# A nanobody against a metal-transporting ATPase

The target was the lead, cadmium, zinc and mercury transporting ATPase from Cystobacterineae, possibly just one domain of it: MEISVTSKGFEPASVTVKAGHTVRLVITRKTDRTCAKEIILDDLGINQPLPLDTPVTLEFTPSESGTLRYACAMDHIGGIVTIQ

The starting binder was a 126-residue nanobody: EVQLVESGGGLVQPGGSLRLSCAASGRTDSTYFLAWFRQAPGQEREFVAGISLRLGITLYADSVRGRFTNSRDNSKNTLYLQMNSLRAEDTAVYYCAAGEPTKGRKMRSPGAYDYWGQGTLVTVSS

Backbone model:
Amino acid sequence: MEISVTSKGFEPASVTVKAGHTVRLVITRKTDRTCAKEIILDDLGINQPLPLDTPVTLEFTPSESGTLRYACAMDHIGGIVTIQ
Amino acid sequence: EVQLVESGGGLVQPGGSLRLSCAASGRTDSTYFLAWFRQAPGQEREFVAGISLRLGITLYADSVRGRFTNSRDNSKNTLYLQMNSLRAEDTAVYYCAAGEPTKGRKMRSPGAYDYWGQGTLVTVSS
């Protein structure tokens, strides 16, 4: 699962995964013109820095269905992981 | 209002295994994070593993990933920490912690946790 931070925000802004499966998000910031110099997942209590052009991996295994939002610190741009 | 009681600590040789238990009682329906922290003498309290209860997502400290497994028995309100391939640097008092939902709180930070157990000592020594 790859996510890019571009001038448009997080791409993709919607990702679907299955509960009980390990999810590996590889996030790369491609621009300096963004609020997303870190990715925020408040439901997990994560603030992860995103260095320019440097892939960052978040890995987790959800056991319950639901939605997990990711966003920049200003909550101006974001996306959703849907867990089915 | 939440009480946490740890058990399962002890003395073990390097390469050995232990399983810690944390029994939670009281008003647990507002608990959002459950976690294990550890503290060696002269060190700050260090995050080991935690779970976000809404989605059942576990995070691990890098130093324990692949060796420790966090799990939960919902019927007994019990959090387990299975510790394998133990090393001398794992020697510490291990604490169970519970936190209520607060936006902006970090699971890895002790400040995110409102309730703490008394701790259980793990000693890894040859």

The site included the target's helical D42–L44, strand residues G45, I46 and F60, and the T61–S65 loop leading into G66–L68. The nanobody's CDR2 made most of the contacts, with CDR1 against the helix and CDR3 along target L44–N47. Numbering is sequential along each chain, rather than by an antibody scheme. All structures and changes in binding were computed, and none was measured.

## CDR3 and the edge of the helix

The first mutant was E100R, at a CDR3 glutamate with no steady target contact. Predicted binding after the swap was stronger, and it became the baseline. R100 made no steady contact either, but binder P101 now lay against target D43, while binder K103 touched target D42 and formed a salt bridge with D75. Binder F33, S52 and L55 each gave up a contact. The added positive charge may have helped CDR3 settle beside these acidic residues.

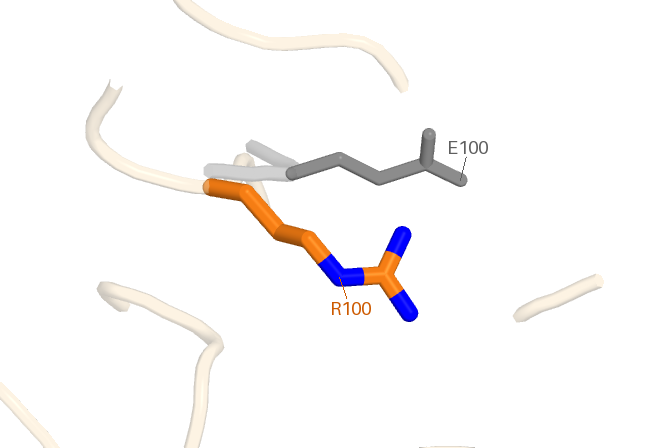
E100R, with the old side chain gray and the new one orange; target residues, blue in close-ups, are too distant to appear here. Only one of the repeated predictions is pictured each time, with dashes for its possible hydrogen bonds; a bond that most other predictions lack is treated as absent in the text.

Next came M107L with R108Y. The methionine had rested on target L44 and G45, with a main-chain hydrogen bond to G45, while R108 had no lasting contact. This sequence was predicted to bind more loosely and was dropped. L107 kept the packing but lost the hydrogen bond, and Y108 found no partner. The missing bond could explain the result, though neither swap was isolated.

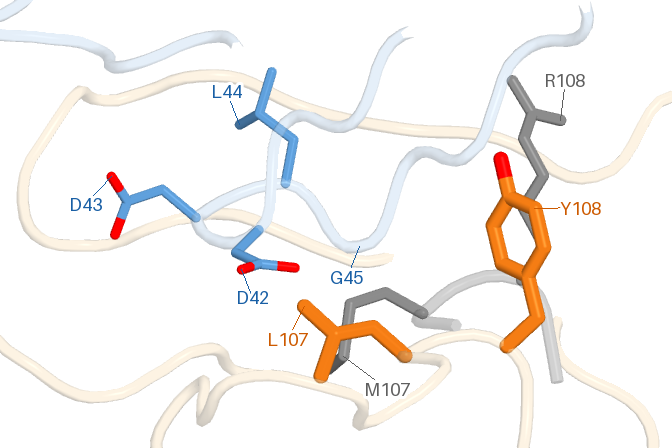
M107L and R108Y beside target D42, D43, L44 and G45.

M107R replaced the same methionine, over target L44 and G45, with a charged side chain. The change hurt modelled binding. Arginine retained both the packing and the main-chain bond, so the contacts did not explain the loss.

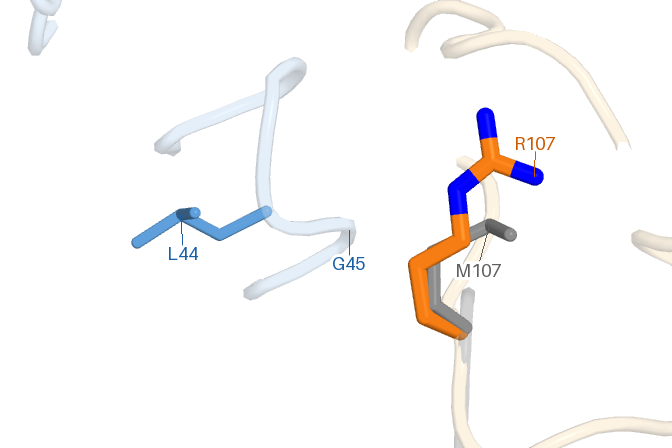
M107R with target L44 and G45.

R105Y changed a CDR3 arginine that only grazed target G45. The modelled complex appeared less stable than the baseline. Tyrosine made equally little contact, while binder K103 lost its packing against target D42, and binder M107 against target G45. The swap seemed to disturb the loop without adding anything.

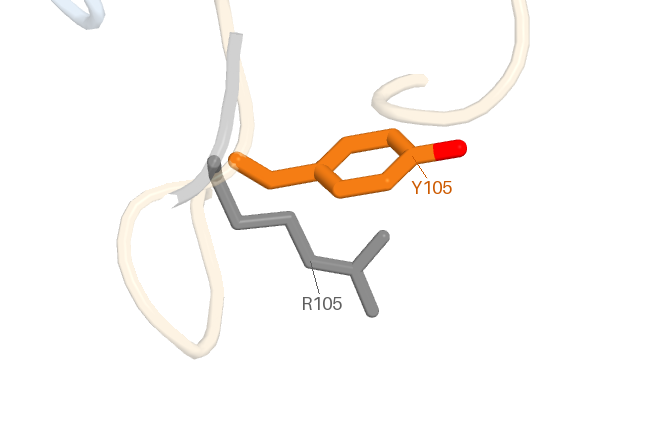
R105Y, with no target residue near enough to draw.

## CDR2 and its CDR3 flank

I57K replaced a CDR2 isoleucine seated against target L44, F60 and P62. With lysine introduced, binding was predicted to weaken sharply. No reliable binding geometry emerged, plausibly because a charge is costly to bury among those nonpolar side chains.

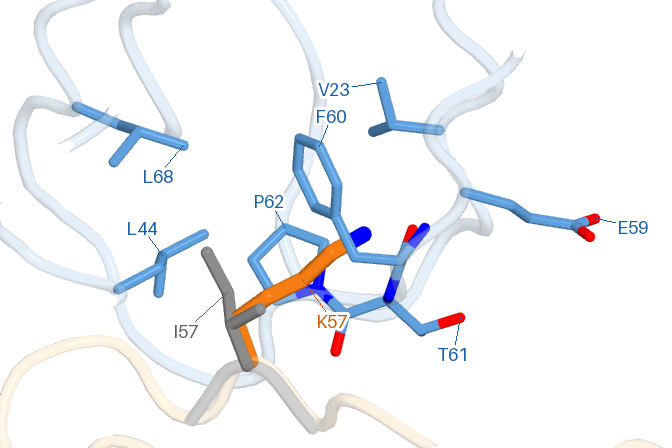
I57K laid onto the earlier design's pose, among target residues including L44, F60, P62 and L68.

In R54L, the outgoing CDR2 arginine had formed a salt bridge with target D43 and a hydrogen bond to the target's T67 backbone. Predicted affinity fell far below the baseline, and the mutant could not be placed with confidence. A leucine side chain can supply neither polar interaction, which probably mattered.

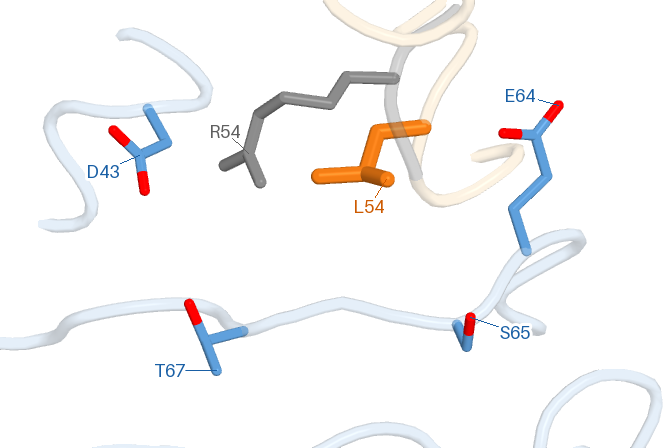
R54L with target D43, E64, S65 and T67.

K106R exchanged one basic residue for another in CDR3, where the lysine had brushed target G45 and N47. Computed binding was about the same, and the baseline kept its lysine. Arginine packed against target N47, but the backbone of binder G104 lost a hydrogen bond to target D42, perhaps an even trade.

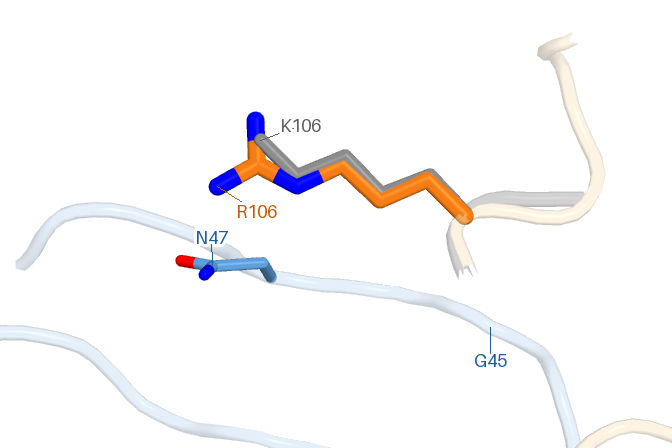
K106R beside target G45 and N47.

S52T and R54K came together in CDR2. The serine had lightly touched target D43 and L44, and the arginine had linked target D43 and T67. The pair was predicted to bind far more loosely. T52 leaned on target L44, and K54 kept the salt bridge but lost the bond to target T67. Binder F33 gained packing, while binder P101 and K103 lost their acidic partners. Lysine's shorter reach was a plausible cause, but threonine may have contributed.

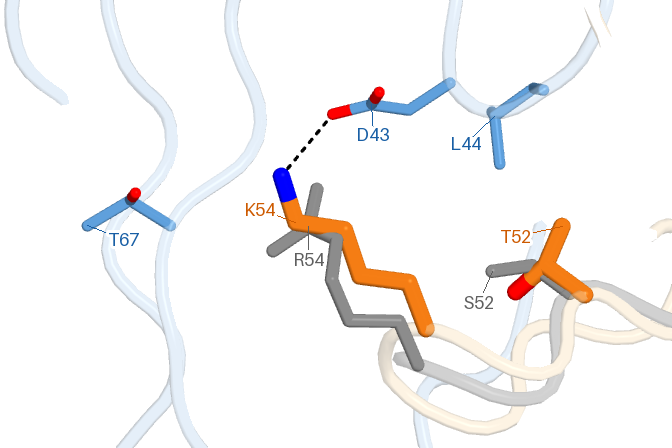
S52T and R54K with target D43, L44 and T67.

S52N changed that lightly engaged serine again, alongside T102G at a CDR3 threonine with no steady contact. The pair helped predicted binding, and both joined E100R in the baseline. N52 hydrogen-bonded to the backbone of target D43, while G102 just reached target D42. Binder L55 regained target I83 and binder G56 a bond to target S63, although binder K103 and G104 lost contacts with target D42. The asparagine's bond, the glycine's flexibility or both could have been responsible.

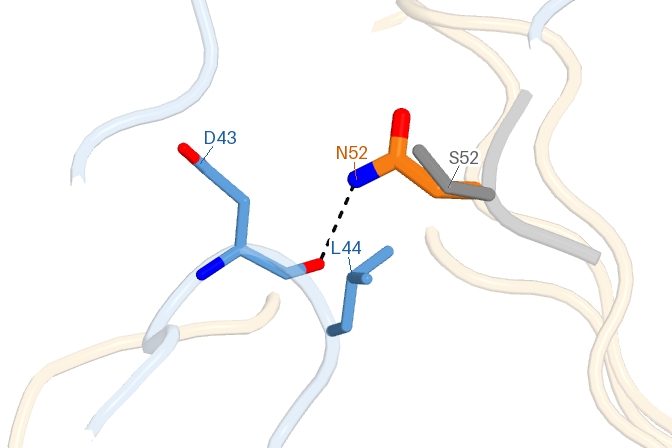
S52N next to target D43 and L44.

M107R was then tried on this baseline, where the methionine still lay across target L44 and G45. The computed complex again appeared less stable. Arginine kept target G45 but lost L44, although binder G104 recovered its bond to target D42. Two losses in different backgrounds suggested that a positive charge suited this position poorly.

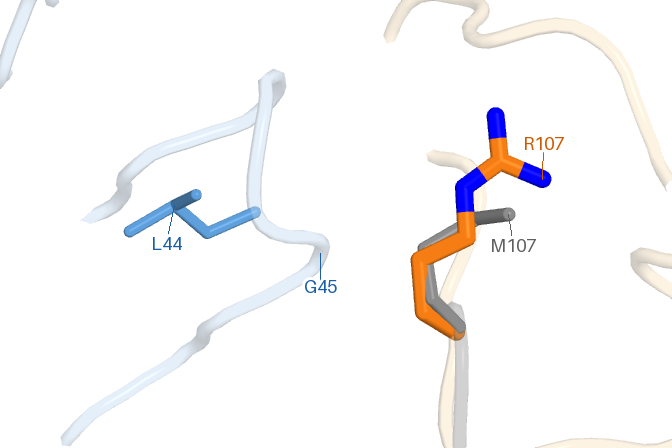
M107R in the updated background, with target L44 and G45.

## The nonpolar surface under CDR2

L55H replaced a leucine that nestled against target G66, L68 and I83 while its backbone bonded to those of target S63 and E64. With histidine there, binding was expected to weaken greatly. The prediction gave no dependable pose. A flat, polar ring was probably a poor substitute on this aliphatic patch.

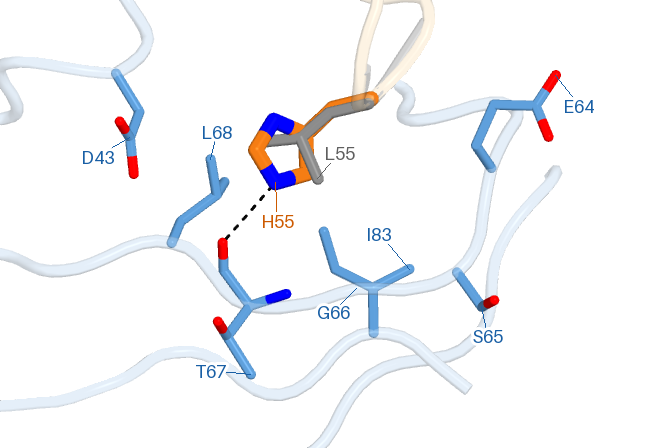
L55H among target residues including E64, G66, L68 and I83.

I57H put the same ring in place of the isoleucine contacting target L44, F60 and P62. Computed affinity was much diminished, again without a trustworthy pose. As with lysine, the likely trouble was polarity and shape on a hydrophobic surface.

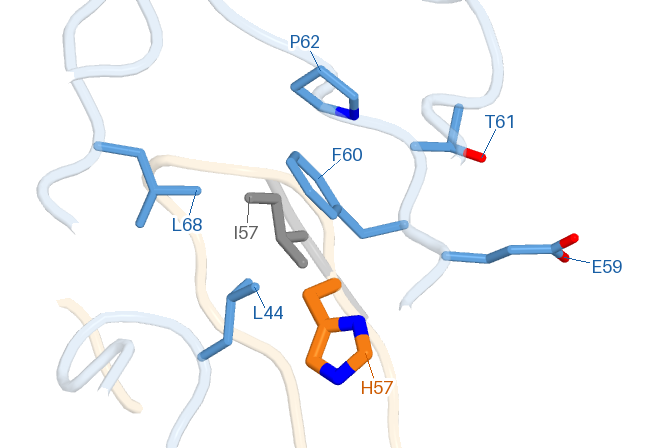
I57H with target residues including L44, F60, P62 and L68.

I57M changed that isoleucine together with P101H, at the CDR3 proline resting on target D43. Predicted binding was far weaker. The nanobody shifted, bringing M57 against target I46, L58 and F60, and H101 against target L44. Binder N52 moved its hydrogen bond to target L44, and binder R54 lost both of its polar links. Those losses probably outweighed the new packing, but either swap could have driven the shift.

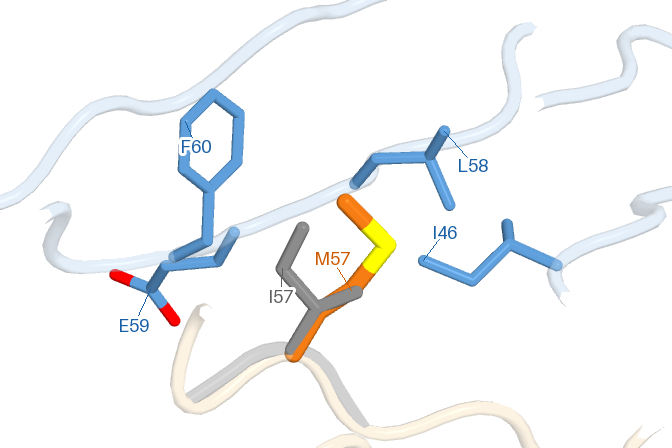
I57M with target I46, L58, E59 and F60, the old binder laid onto the new pose.

## Around the target's D42–G45 stretch

R105F returned to the CDR3 arginine that skimmed target G45. This sequence was predicted to bind more tightly, and the swap entered the baseline. Phenylalanine packed against target L44 and G45, binder G104 bonded to target D42 again, and binder M107 let go of target L44. The ring apparently made a good nonpolar cover for that leucine. Tyrosine had not done so, perhaps because of its hydroxyl, or because it was tried before S52N and T102G.

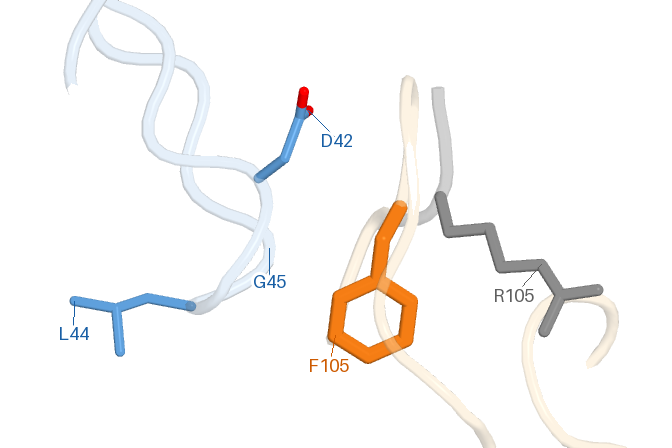
R105F beside target D42, L44 and G45.

R54T put a small polar residue where arginine spanned target D43 and the T67 backbone. The change hurt modelled binding severely. Threonine made neither link and only grazed target E64 and S65. Taken with the leucine and lysine mutants, this suggested a need for both arginine's length and its multiple hydrogen-bond donors.

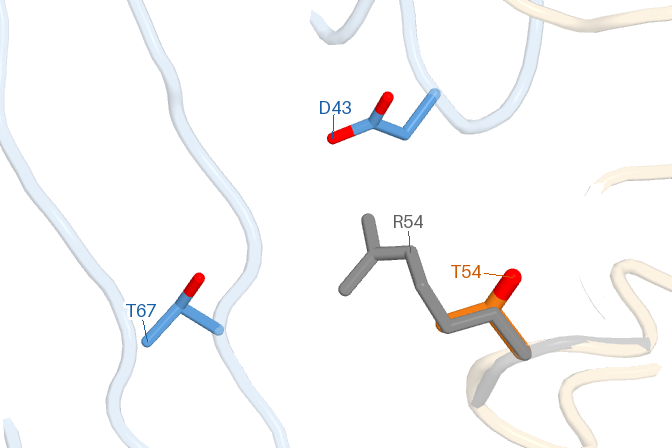
R54T with target D43 and T67.

G102K added a long side chain at a glycine in glancing contact with target D42. The predicted complex appeared less stable than the baseline. Lysine engaged that aspartate no better. Binder Y32, F33 and N52 gained contacts with target D43, but binder P101 lost its own, and binder F33 and F105 came off target L44. Loop shape may have mattered more here than extra positive charge.

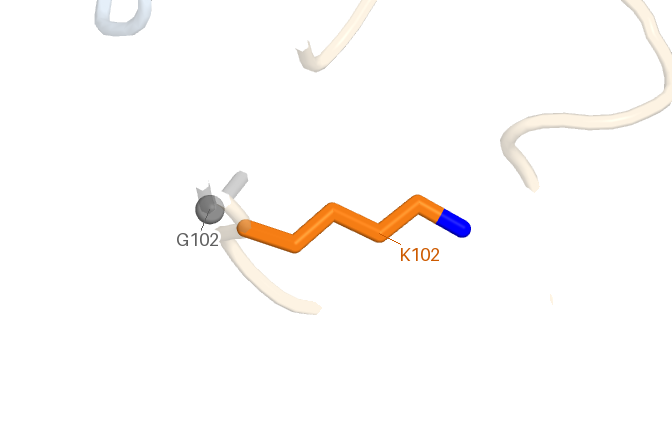
G102K, with no target residue within drawing range.

F33N and I57V were combined, replacing a CDR1 phenylalanine on target L44 and the isoleucine on target L44, F60 and P62. With both introduced, binding was predicted to weaken greatly. N33 bonded to the backbone of target D43, and V57 kept isoleucine's partners. Around target L44, binder N52 and M107 gained packing while binder L59 and F105 lost it. Both swaps removed nonpolar bulk, a likely cost that could not be divided between them.

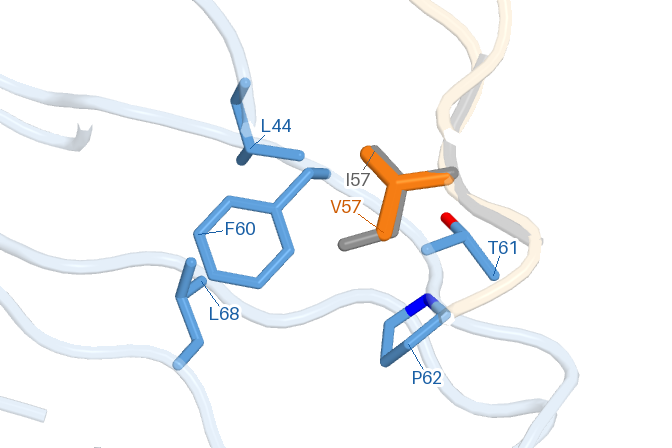
I57V with target L44, F60, T61, P62 and L68.

P101G removed the proline ring that lay against target D43. Predicted affinity dropped below the baseline. Glycine made no steady contact, and binder F33 and F105 lost target L44, despite new packing by binder F33, L55 and M107. Proline probably provided both a contact surface and a restraint on CDR3.

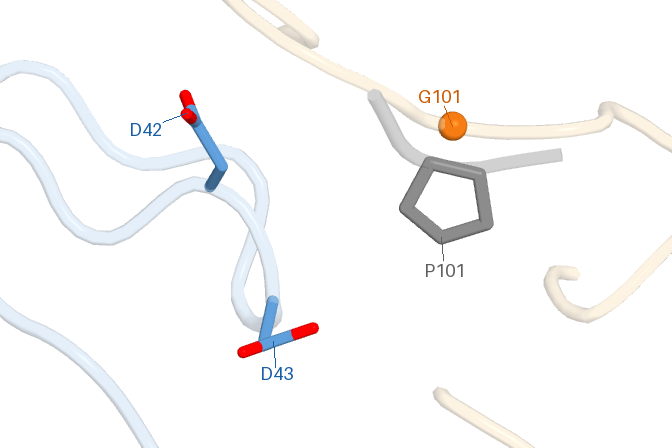
P101G near target D42 and D43.

## The interface as a whole

The best design carried E100R, S52N, T102G and R105F. It had a confidently modelled interface and was predicted to bind far better than the start.

Its sequence was: EVQLVESGGGLVQPGGSLRLSCAASGRTDSTYFLAWFRQAPGQEREFVAGINLRLGITLYADSVRGRFTNSRDNSKNTLYLQMNSLRAEDTAVYYCAAGRPGKGFKMRSPGAYDYWGQGTLVTVSS

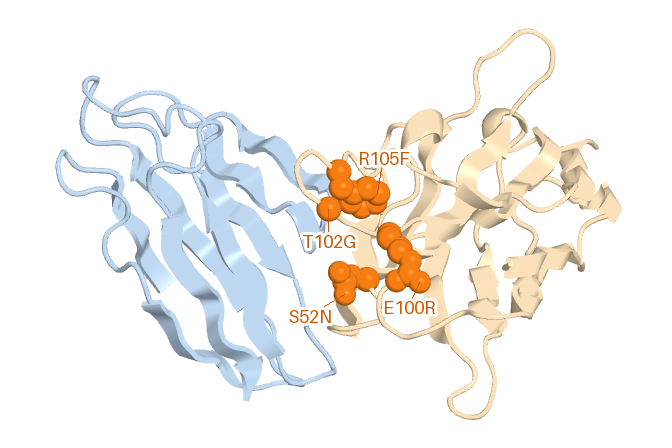
The final complex, with the target pale blue, the binder pale orange and side chains that differ from the start as orange spheres.

Above all, the predictions favored three CDR2 side chains: arginine at 54 to link target D43 and the T67 backbone, leucine at 55 against target G66, L68 and I83, and isoleucine at 57 against target L44, F60 and P62. Backbone bonds from binder L55 and G56 held the target's S63–E64 loop, and asparagine at 52, favored together with glycine at 102, added a bond to the helix.

Around target L44 and G45, they favored nonpolar cover from binder F33, L59, F105 and M107. In the CDR3 stretch near the acidic patch, they preferred arginine to glutamate at 100, followed by proline and glycine. The changes to avoid, by these predictions, were replacing binder R54, putting polar or charged side chains at 55 or 57, removing the proline at 101, and adding positive charge at 102 or 107 simply because acidic target residues lay nearby.